A tryptophan juts from a loop of our target, a SnoaL-like domain-containing protein from an unclassified Microbispora. It belongs to a site where aromatic and aliphatic side chains mingle with polar ones. Our binder is a nanobody, numbered sequentially along its chain rather than by an antibody scheme. Every complex here is a computed model, and every outcome is predicted rather than measured.

Target sequence: MPATPRDLLDRFQQAMLDFSPDSLADLFADEAIYEFVFWTPHRGPSQRYDGREEIRAGFRAAWGSVSKSPLTGFREVCVHETADAEVIISEGEMNAVNHATGRPFTSRFVLVLRARDGRIVHLRDYSDVLRTAAGLGRLTQLFDQVHAESAL

Starting nanobody: EVQLQASGGGFVQPGGSLRLSCAASGATVSGYSLGWFRQAPGKEREFVSAIVSSDDDTHYYADSVKGRFTISRDNSKNTVYLQMNSLRAEDTATYYCAWTAIGGFFFFSTYWGQGTQVTVSS

Folding the sequences together gives this model.
Amino acid sequence: MPATPRDLLDRFQQAMLDFSPDSLADLFADEAIYEFVFWTPHRGPSQRYDGREEIRAGFRAAWGSVSKSPLTGFREVCVHETADAEVIISEGEMNAVNHATGRPFTSRFVLVLRARDGRIVHLRDYSDVLRTAAGLGRLTQLFDQVHAESAL
Amino acid sequence: EVQLQASGGGFVQPGGSLRLSCAASGATVSGYSLGWFRQAPGKEREFVSAIVSSDDDTHYYADSVKGRFTISRDNSKNTVYLQMNSLRAEDTATYYCAWTAIGGFFFFSTYWGQGTQVTVSS
């Protein structure tokens, strides 16, 4: 039996906890899309990775700047089975720690996950940008990005 | 490991042109937000131009350079360019390229190149 959307959601969250770009990318189909819905610089389209290898490279680059993962766990709030058997929607809470301060924080998210043939073909990641940046002590970097975007 | 090298700076008279290049190793340009920033002595770093990677790349410019500067990329050469025309003394600065990669749950990293000096004077 191919992995179900629910199986893939669980494996996706585990790959995030493992902080493993390879384990993460291997869950995706070759031409899959990972979309960062709330990362819409310059009022344009949301940023995304097109294809498994872009997903791998992007996460490798994004995670490669830190020596230690901030992620400590996930709490399931609700998982919605939809009328489309390929699609589930997860409402969840990420648990994390700011390693510079030792302070824990949480951030809520929604994931819309489409699966086909045992692989993720499209993931829309609706993470809370502000809450996460605040928790990680990265508000200055976020504001630098916002300033670049608002200069349009 | 992503390493960026900006080049193409120099001395030019007002009204002149320069073309900056930013080449990457350890990564490809696809999937990144690609940007140019500048910093004059005693001033804060400011945004110049960006390409946001999407189906059809979207190009952005600061008001101060719109119409004079053009950002572009060449995926086959793993390089981003900034064509700077009609240069003014106020464009004098160190220019930096920056590439931003995003991970899940809005974890991101920005990689900066070493700067290249642009000096516009008569």
């Amino acid at each position: 039996m191919p992995a179900t959307p629910r199986d893939l959601l669980d494996r996706f969250q585990q790959a995030m906890l493992d902080f493993s770009p390879d384990s993460l990318a291997d869950l995706f189909a070759d031409e899959a899309i990972y979309e960062f819905v709330f990362w819409t610089p310059h009022r344009g389209p949301s940023q995304r990775y097109d294809g498994r290898e872009e997903i791998r490279a992007g996460f490798r680059a994004a995670w490669g700047s830190v020596s230690k993962s901030p992620l400590t766990g996930f709490r399931e709030v609700c998982v919605h089975e939809t009328a489309d058997a390929e699609v589930i929607i997860s409402e969840g809470e990420m648990n994390a720690v700011n390693h510079a301060t030792g302070r824990p924080f949480t951030s809520r998210f929604v994931l819309v996950l489409r699966a086909r043939d045992g692989r993720i073909v499209h993931l829309r990641d609706y993470s809370d940008v502000l809450r996460t940046a605040a928790g990680l002590g990265r508000l200055t970097q976020l504001f630098d990005q916002v300033h670049a975007e608002s200069a349009l | 490991e992503v390493q960026l090298q900006a080049s193409g700076g120099g001395f030019v008279q007002p009204g002149g042109s320069l073309r900056l290049s930013c080449a990457a190793s350890g990564a490809t340009v696809s999937g990144y937000s690609l940007g140019w920033f500048r910093q004059a002595p005693g001033k804060e770093r400011e945004f110049v131009s960006a390409i946001v990677s999407s189906d059809d790349d979207t190009h952005y410019y600061a008001d101060s350079v719109k119409g004079r500067f053009t950002i572009s990329r060449d995926n086959s050469k793993n390089t981003v360019y900034l064509q700077m025309n009609s240069l003014r003394a106020e464009d004098t600065a160190t220019y930096y390229c920056a590439w931003t990669a995003i991970g899940g749950f809005f974890f991101f990293s920005t990689y900066w190149g070493q700067g290249t000096q642009v000096t516009v004077s008569s």

Each design is compared with its parent, the best design so far.

Would ordering G104A, in CDR3, give us a better binder than we have now?

Prediction: Yes, a better binder. The glycine only grazes the target, whereas alanine rests against target Phe12, Met16 and Phe59. In this parent, the added methyl plausibly fills a little hydrophobic space. Although binder Arg45 loses its salt bridge to target Asp144, the mutation carries forward.

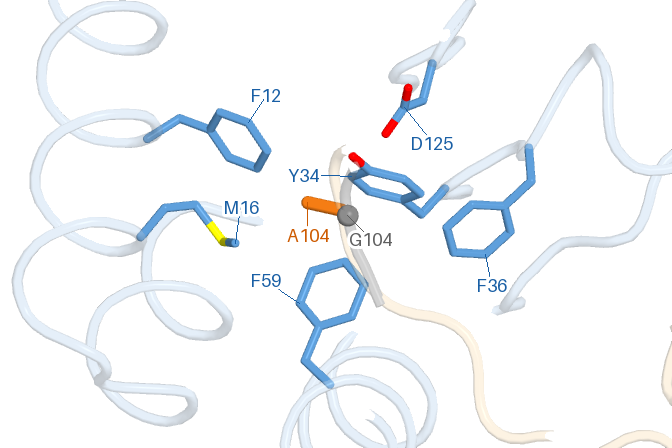
G104A, with the old side chain gray, the new one orange, and target residues including Phe12, Met16 and Phe59 blue. The close-ups each come from a single predicted structure, whose polar contacts are dashed; some don't hold up in repeat predictions, and the text doesn't count them.

How does the variant with F105W and Y111N, both in CDR3, bind compared with the parent?

Prediction: Far more weakly. In the parent, binder Phe105 nestles among target Phe12, Met16, Phe74, Met94, Phe109 and Leu111, while binder Tyr111 hydrogen-bonds to the backbone of target Ala61. The variant cannot be placed reliably. Tryptophan may overfill the pocket, but either mutation could be responsible.

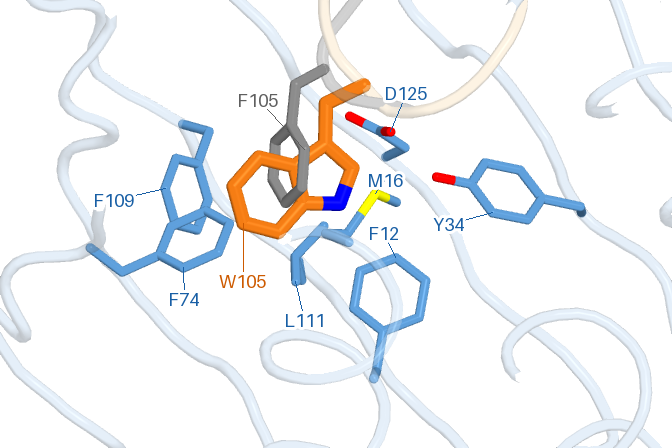
F105W with target Phe12, Met16, Phe74 and Leu111.

Do I102L and F106G, in CDR3, hurt or help binding?

Prediction: They help. Leucine keeps the isoleucine's contacts with target Phe36, Trp39 and Tyr49 and adds Gln47. Glycine gives up the ring's packing against target Trp39, Val129 and Leu142. Meanwhile, binder Phe105 gains a backbone hydrogen bond to target Ser127, binder Phe108 reaches target Leu142, and binder Asp55 forms a salt bridge with target Arg48. Perhaps the loop settles more comfortably. Both mutations carry forward.

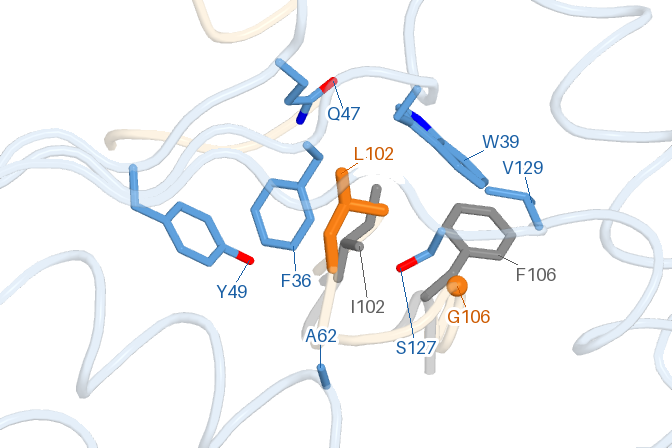
I102L and F106G with target Phe36, Trp39, Gln47, Ser127 and Val129.

True or false: would reverting to the original residues with L102I and A104G cost some binding?

Prediction: True, much binding is lost. Isoleucine touches the same target residues as leucine, but glycine surrenders the packing against target Met16 and Phe59, and binder Phe108 parts from target Leu142. These modest changes do not fully explain so large a drop.

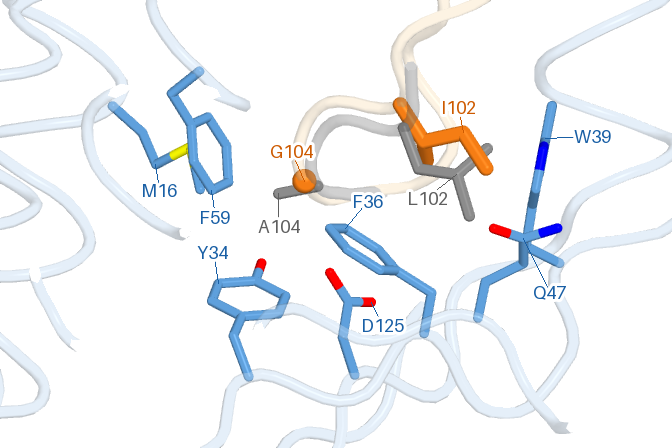
L102I and A104G with target Met16, Phe36, Trp39 and Phe59.

What happens to binding with F108L and Y111F in CDR3?

Prediction: It likely falls sharply. The parent's Phe108 lies against target Trp39, Gln141 and Leu142, and binder Tyr111 hydrogen-bonds to the target backbone at Ala61 and Ser65. Removing a broad ring and a hydroxyl could weaken both patches, though there is no trustworthy pose to check.

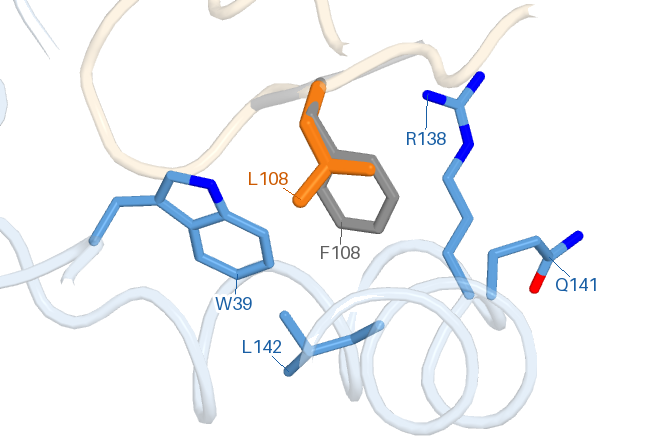
F108L with target Trp39, Arg138, Gln141 and Leu142.

Would ordering D55G in CDR2 with S109T in CDR3 give us a better binder?

Prediction: Yes, a better one. Removing the aspartate sacrifices a salt bridge to target Arg48, but may relieve repulsion from target Asp50. Threonine preserves the serine's hydrogen bonds to target Ser65 and the Ala62 backbone, and adds packing against Ser65. We cannot divide the credit, and both join the parent.

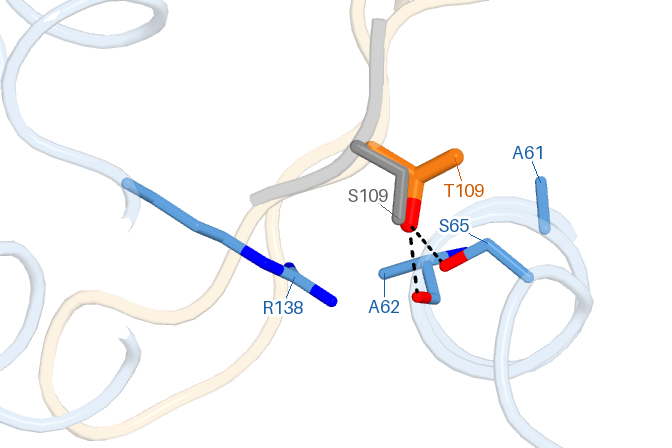
S109T with target Ala61, Ala62, Ser65 and Arg138.

How does the CDR3 variant T110D bind compared with the parent?

Prediction: Much more weakly. Threonine merely brushes target Gln145, and aspartate finds no lasting partner. Next door, binder Thr109 loses its hydrogen bond to target Ser65. An unpaired charge beside the interface may unsettle this stretch of loop.

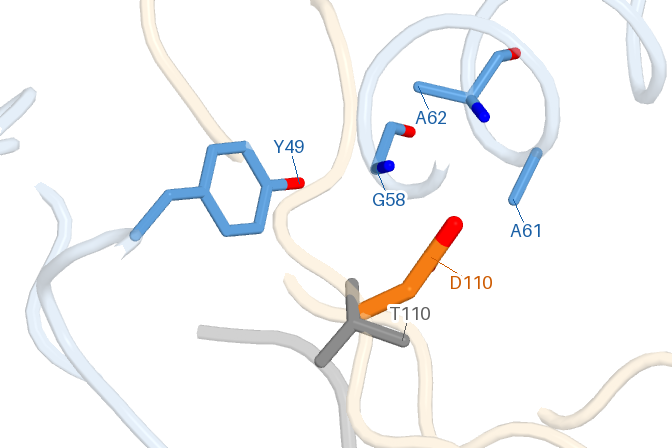
T110D, with the old binder laid onto the new pose, and target Tyr49, Gly58, Ala61 and Ala62.

Do Y32M in CDR1 and F108W in CDR3 hurt or help?

Prediction: Neither. Methionine drops the tyrosine's contact with target Ala61. Tryptophan retains the phenylalanine's partners and adds target Ala133, while binder Ser33 gains a hydrogen bond to target Gln47. There seems to be room for a larger ring, but we keep the parent.

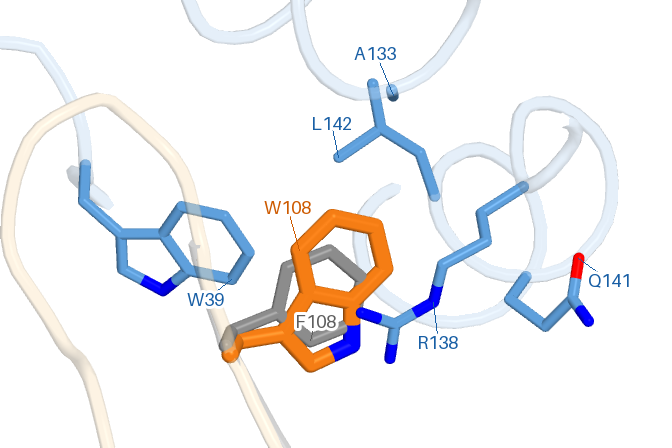
F108W with target Trp39, Ala133, Arg138 and Leu142.

True or false: would S54G in CDR2 with L102F in CDR3 cost some binding?

Prediction: True, binding is lost. Glycine loosens the serine's contact with target Pro45. Phenylalanine meets target Phe36, Trp39 and Gln47 just as leucine does, so the contacts do not reveal whether its bulk contributes to the loss.

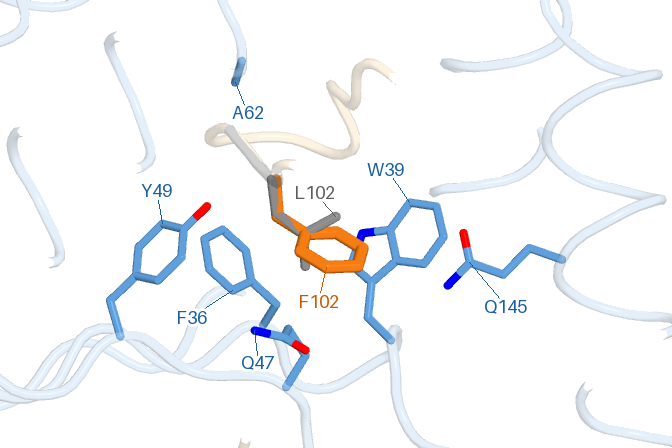
L102F with target Phe36, Trp39, Gln47 and Tyr49.

What happens to binding in the variant with A104G and G106F?

Prediction: It likely goes down. Glycine loosens contact with target Met16 and Phe59, while the restored ring meets target Phe36, Phe38, Trp39, Ser127 and Val129. Binder Gly103 gains a backbone hydrogen bond to target Trp63, but binder Phe105 loses those to target Ser127 and Thr132. The extra packing may come at the expense of backbone fit.

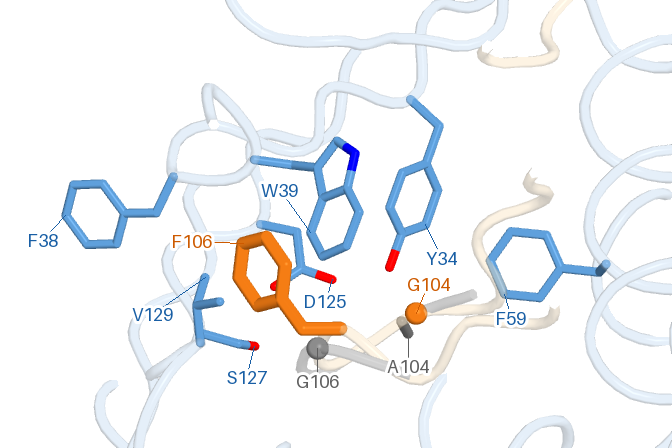
G106F and A104G with target Phe38, Trp39, Phe59 and Ser127.

Would ordering F105V give us a better binder?

Prediction: No, a far worse one. Valine reaches only target Leu71, abandoning the phenylalanine's hydrophobic pocket and its backbone hydrogen bonds to target Asp125, Ser127 and Thr132. The pose shifts, and binder Ser53 loses its backbone pairing with target Arg48. This suggests that the ring anchors the whole nanobody.

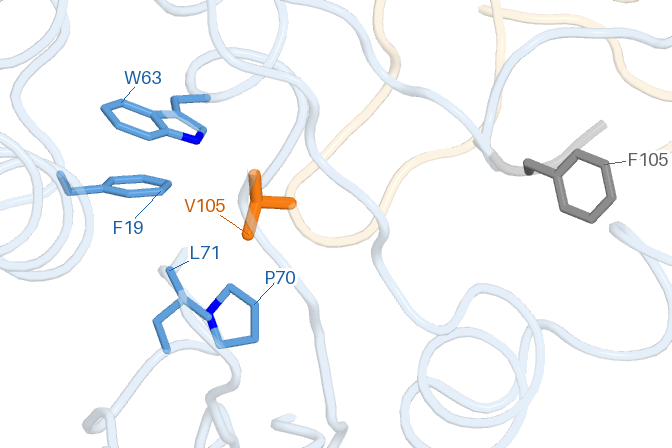
F105V, with the old binder laid onto the new pose, and target Phe19, Trp63, Pro70 and Leu71.

How does the variant with S33F in CDR1 and T100I in CDR3 compare with the parent?

Prediction: It binds more weakly. Where serine skims target Gln47, phenylalanine leans on target Gln145 and Ala148. Isoleucine touches that same Gln145 but cannot supply the threonine's hydrogen bond. Despite new contacts elsewhere, binder Ser53 and Thr109 lose their hydrogen bonds to target Arg48 and Ser65, respectively. Added hydrophobic surface apparently fails to compensate.

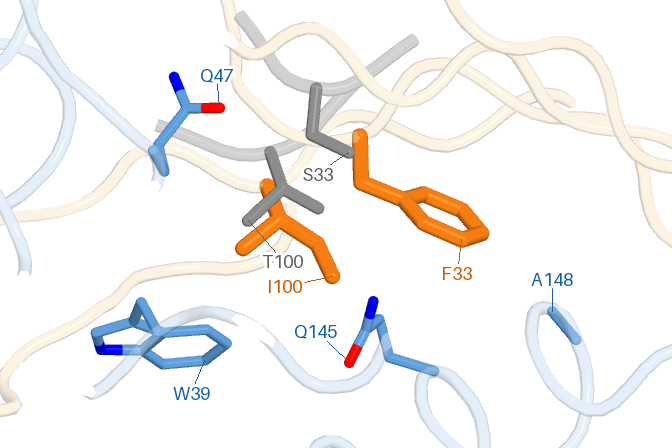
T100I and S33F with target Trp39, Gln47, Gln145 and Ala148.

Do Y32M and A104G together hurt or help?

Prediction: They help. The mutated residues' own contacts do not explain it, since methionine lets go of target Ala61 and glycine eases off target Met16 and Phe59. The gain may lie with their neighbours: binder Ser33 hydrogen-bonds to target Gln47, binder Thr100 meets target Trp39, and the backbone of binder Gly103 bonds to target Trp63. Both mutations carry forward, so the value of the methyl at 104 seems to depend on context.

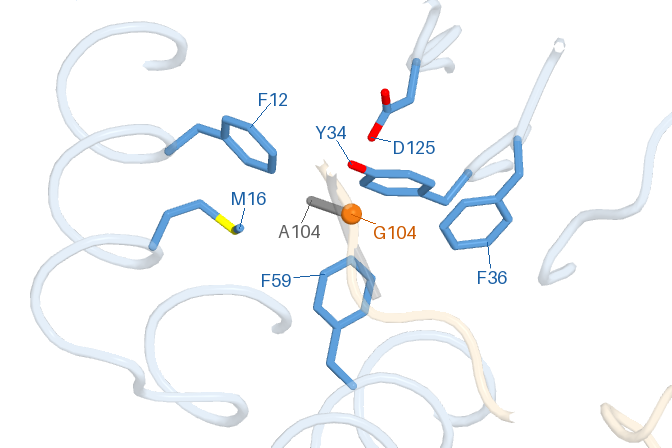
A104G with target Met16, Tyr34, Phe36, Phe59 and Asp125.

True or false: would F105V cost this new parent some binding?

Prediction: True, a great deal is lost. Phenylalanine occupies the pocket lined by target Phe12, Met16, Phe74, Phe109 and Leu111, whereas the valine variant yields no dependable placement. Valine is presumably too short to fill that space.

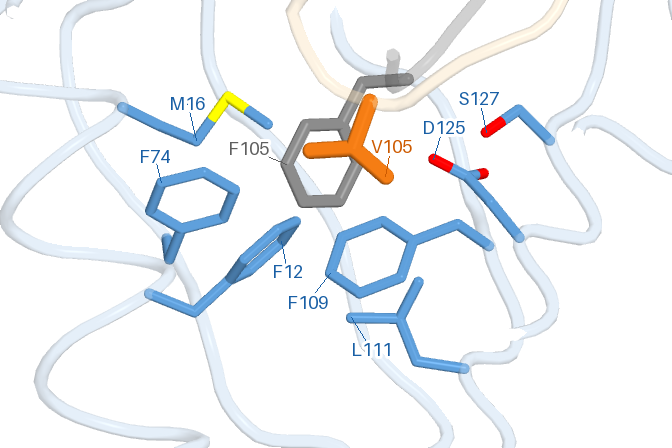
F105V with target Phe12, Met16, Phe74, Phe109 and Leu111.

What happens to binding with G103N and T109Q in CDR3?

Prediction: It likely stays put. Asparagine trades the glycine's backbone hydrogen bond to target Trp63 for packing against target Phe59 and Ala62. Glutamine still touches that alanine but lacks the threonine's hydrogen bonds. Gains and losses may cancel, and the parent stands.

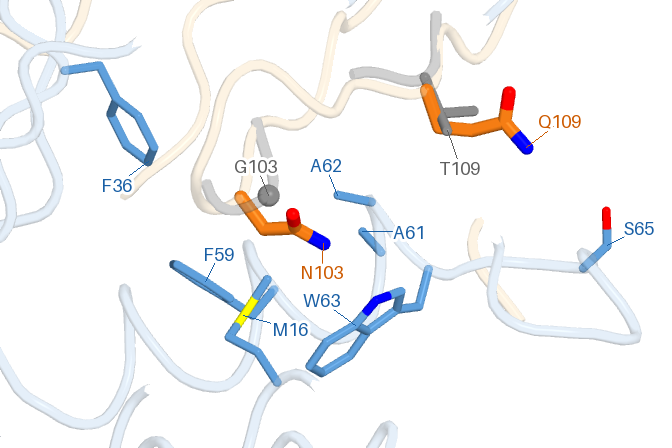
G103N and T109Q with target Phe59, Ala62, Trp63 and Ser65.

Would ordering L102I alone give us a better binder?

Prediction: No, an equivalent one. Both isomers sit against target Phe36, Trp39 and Gln47 and make a backbone hydrogen bond to target Tyr49, so branching seems to matter little here. Binder Ser53 adds a hydrogen bond to the backbone of target Arg48 without evident benefit. Leucine stays.

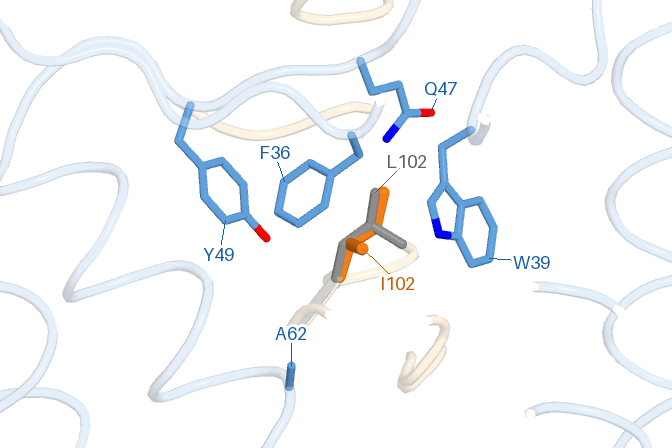
L102I with target Phe36, Trp39, Gln47 and Tyr49.

How does the variant with S30V in CDR1 and F107L in CDR3 bind?

Prediction: About as well as the parent, which we keep. Valine forfeits the serine's hydrogen bond to target Glu54. Leucine holds on to target Leu71 but loses the ring's contacts with target Pro70, Met94, Thr132 and Leu136. The contacts leave this tolerance unexplained.

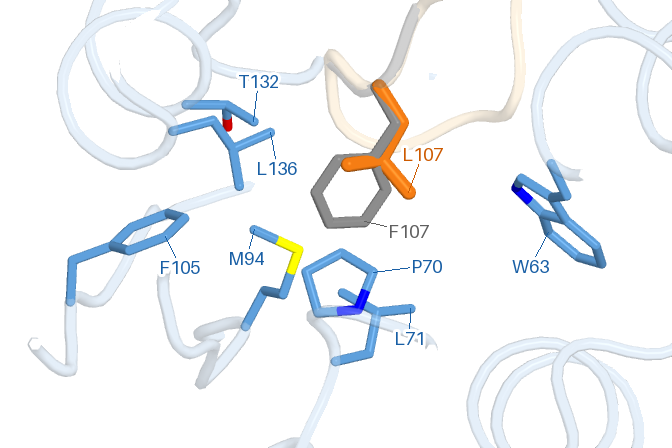
F107L with target Pro70, Leu71, Met94 and Leu136.

The best design overall is therefore the one made by pairing Y32M with A104G. It differs from the start by Y32M, D55G, I102L, F106G and S109T, and is predicted to bind far better.

Final nanobody: EVQLQASGGGFVQPGGSLRLSCAASGATVSGMSLGWFRQAPGKEREFVSAIVSSGDDTHYYADSVKGRFTISRDNSKNTVYLQMNSLRAEDTATYYCAWTALGGFGFFTTYWGQGTQVTVSS

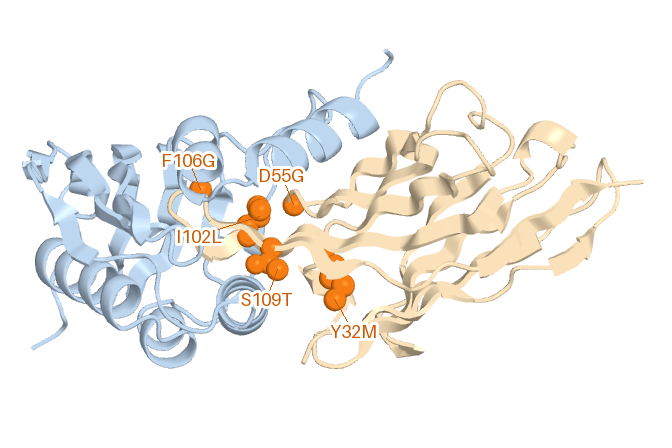
The final complex, with the target pale blue, the binder pale orange, and side chains that differ from the start as orange spheres.

So what does this target want? Above all, the predictions favor phenylalanine at binder position 105, with its ring in the hydrophobic pocket and its backbone bonded to target Asp125. Around that anchor they favor leucine at 102 (isoleucine serves equally in the final background), glycine at 106, and an aromatic ring at 108 against target Trp39 and Leu142. Position 104 takes glycine or alanine, depending on the rest of the binder.

At the polar contacts, the favored design has threonine at binder positions 100 and 109, hydrogen-bonding to target Gln145 and Ser65, and no negative charge at 55 beside target Asp50. The predictions argue most directly against valine at binder position 105 and aspartate at 110. They also disfavor designs with tryptophan at 105, leucine at 108, phenylalanine at 102, isoleucine at 100 or a replacement for the binder's Tyr111, though these warnings, like several of the preferences, rest on paired mutations.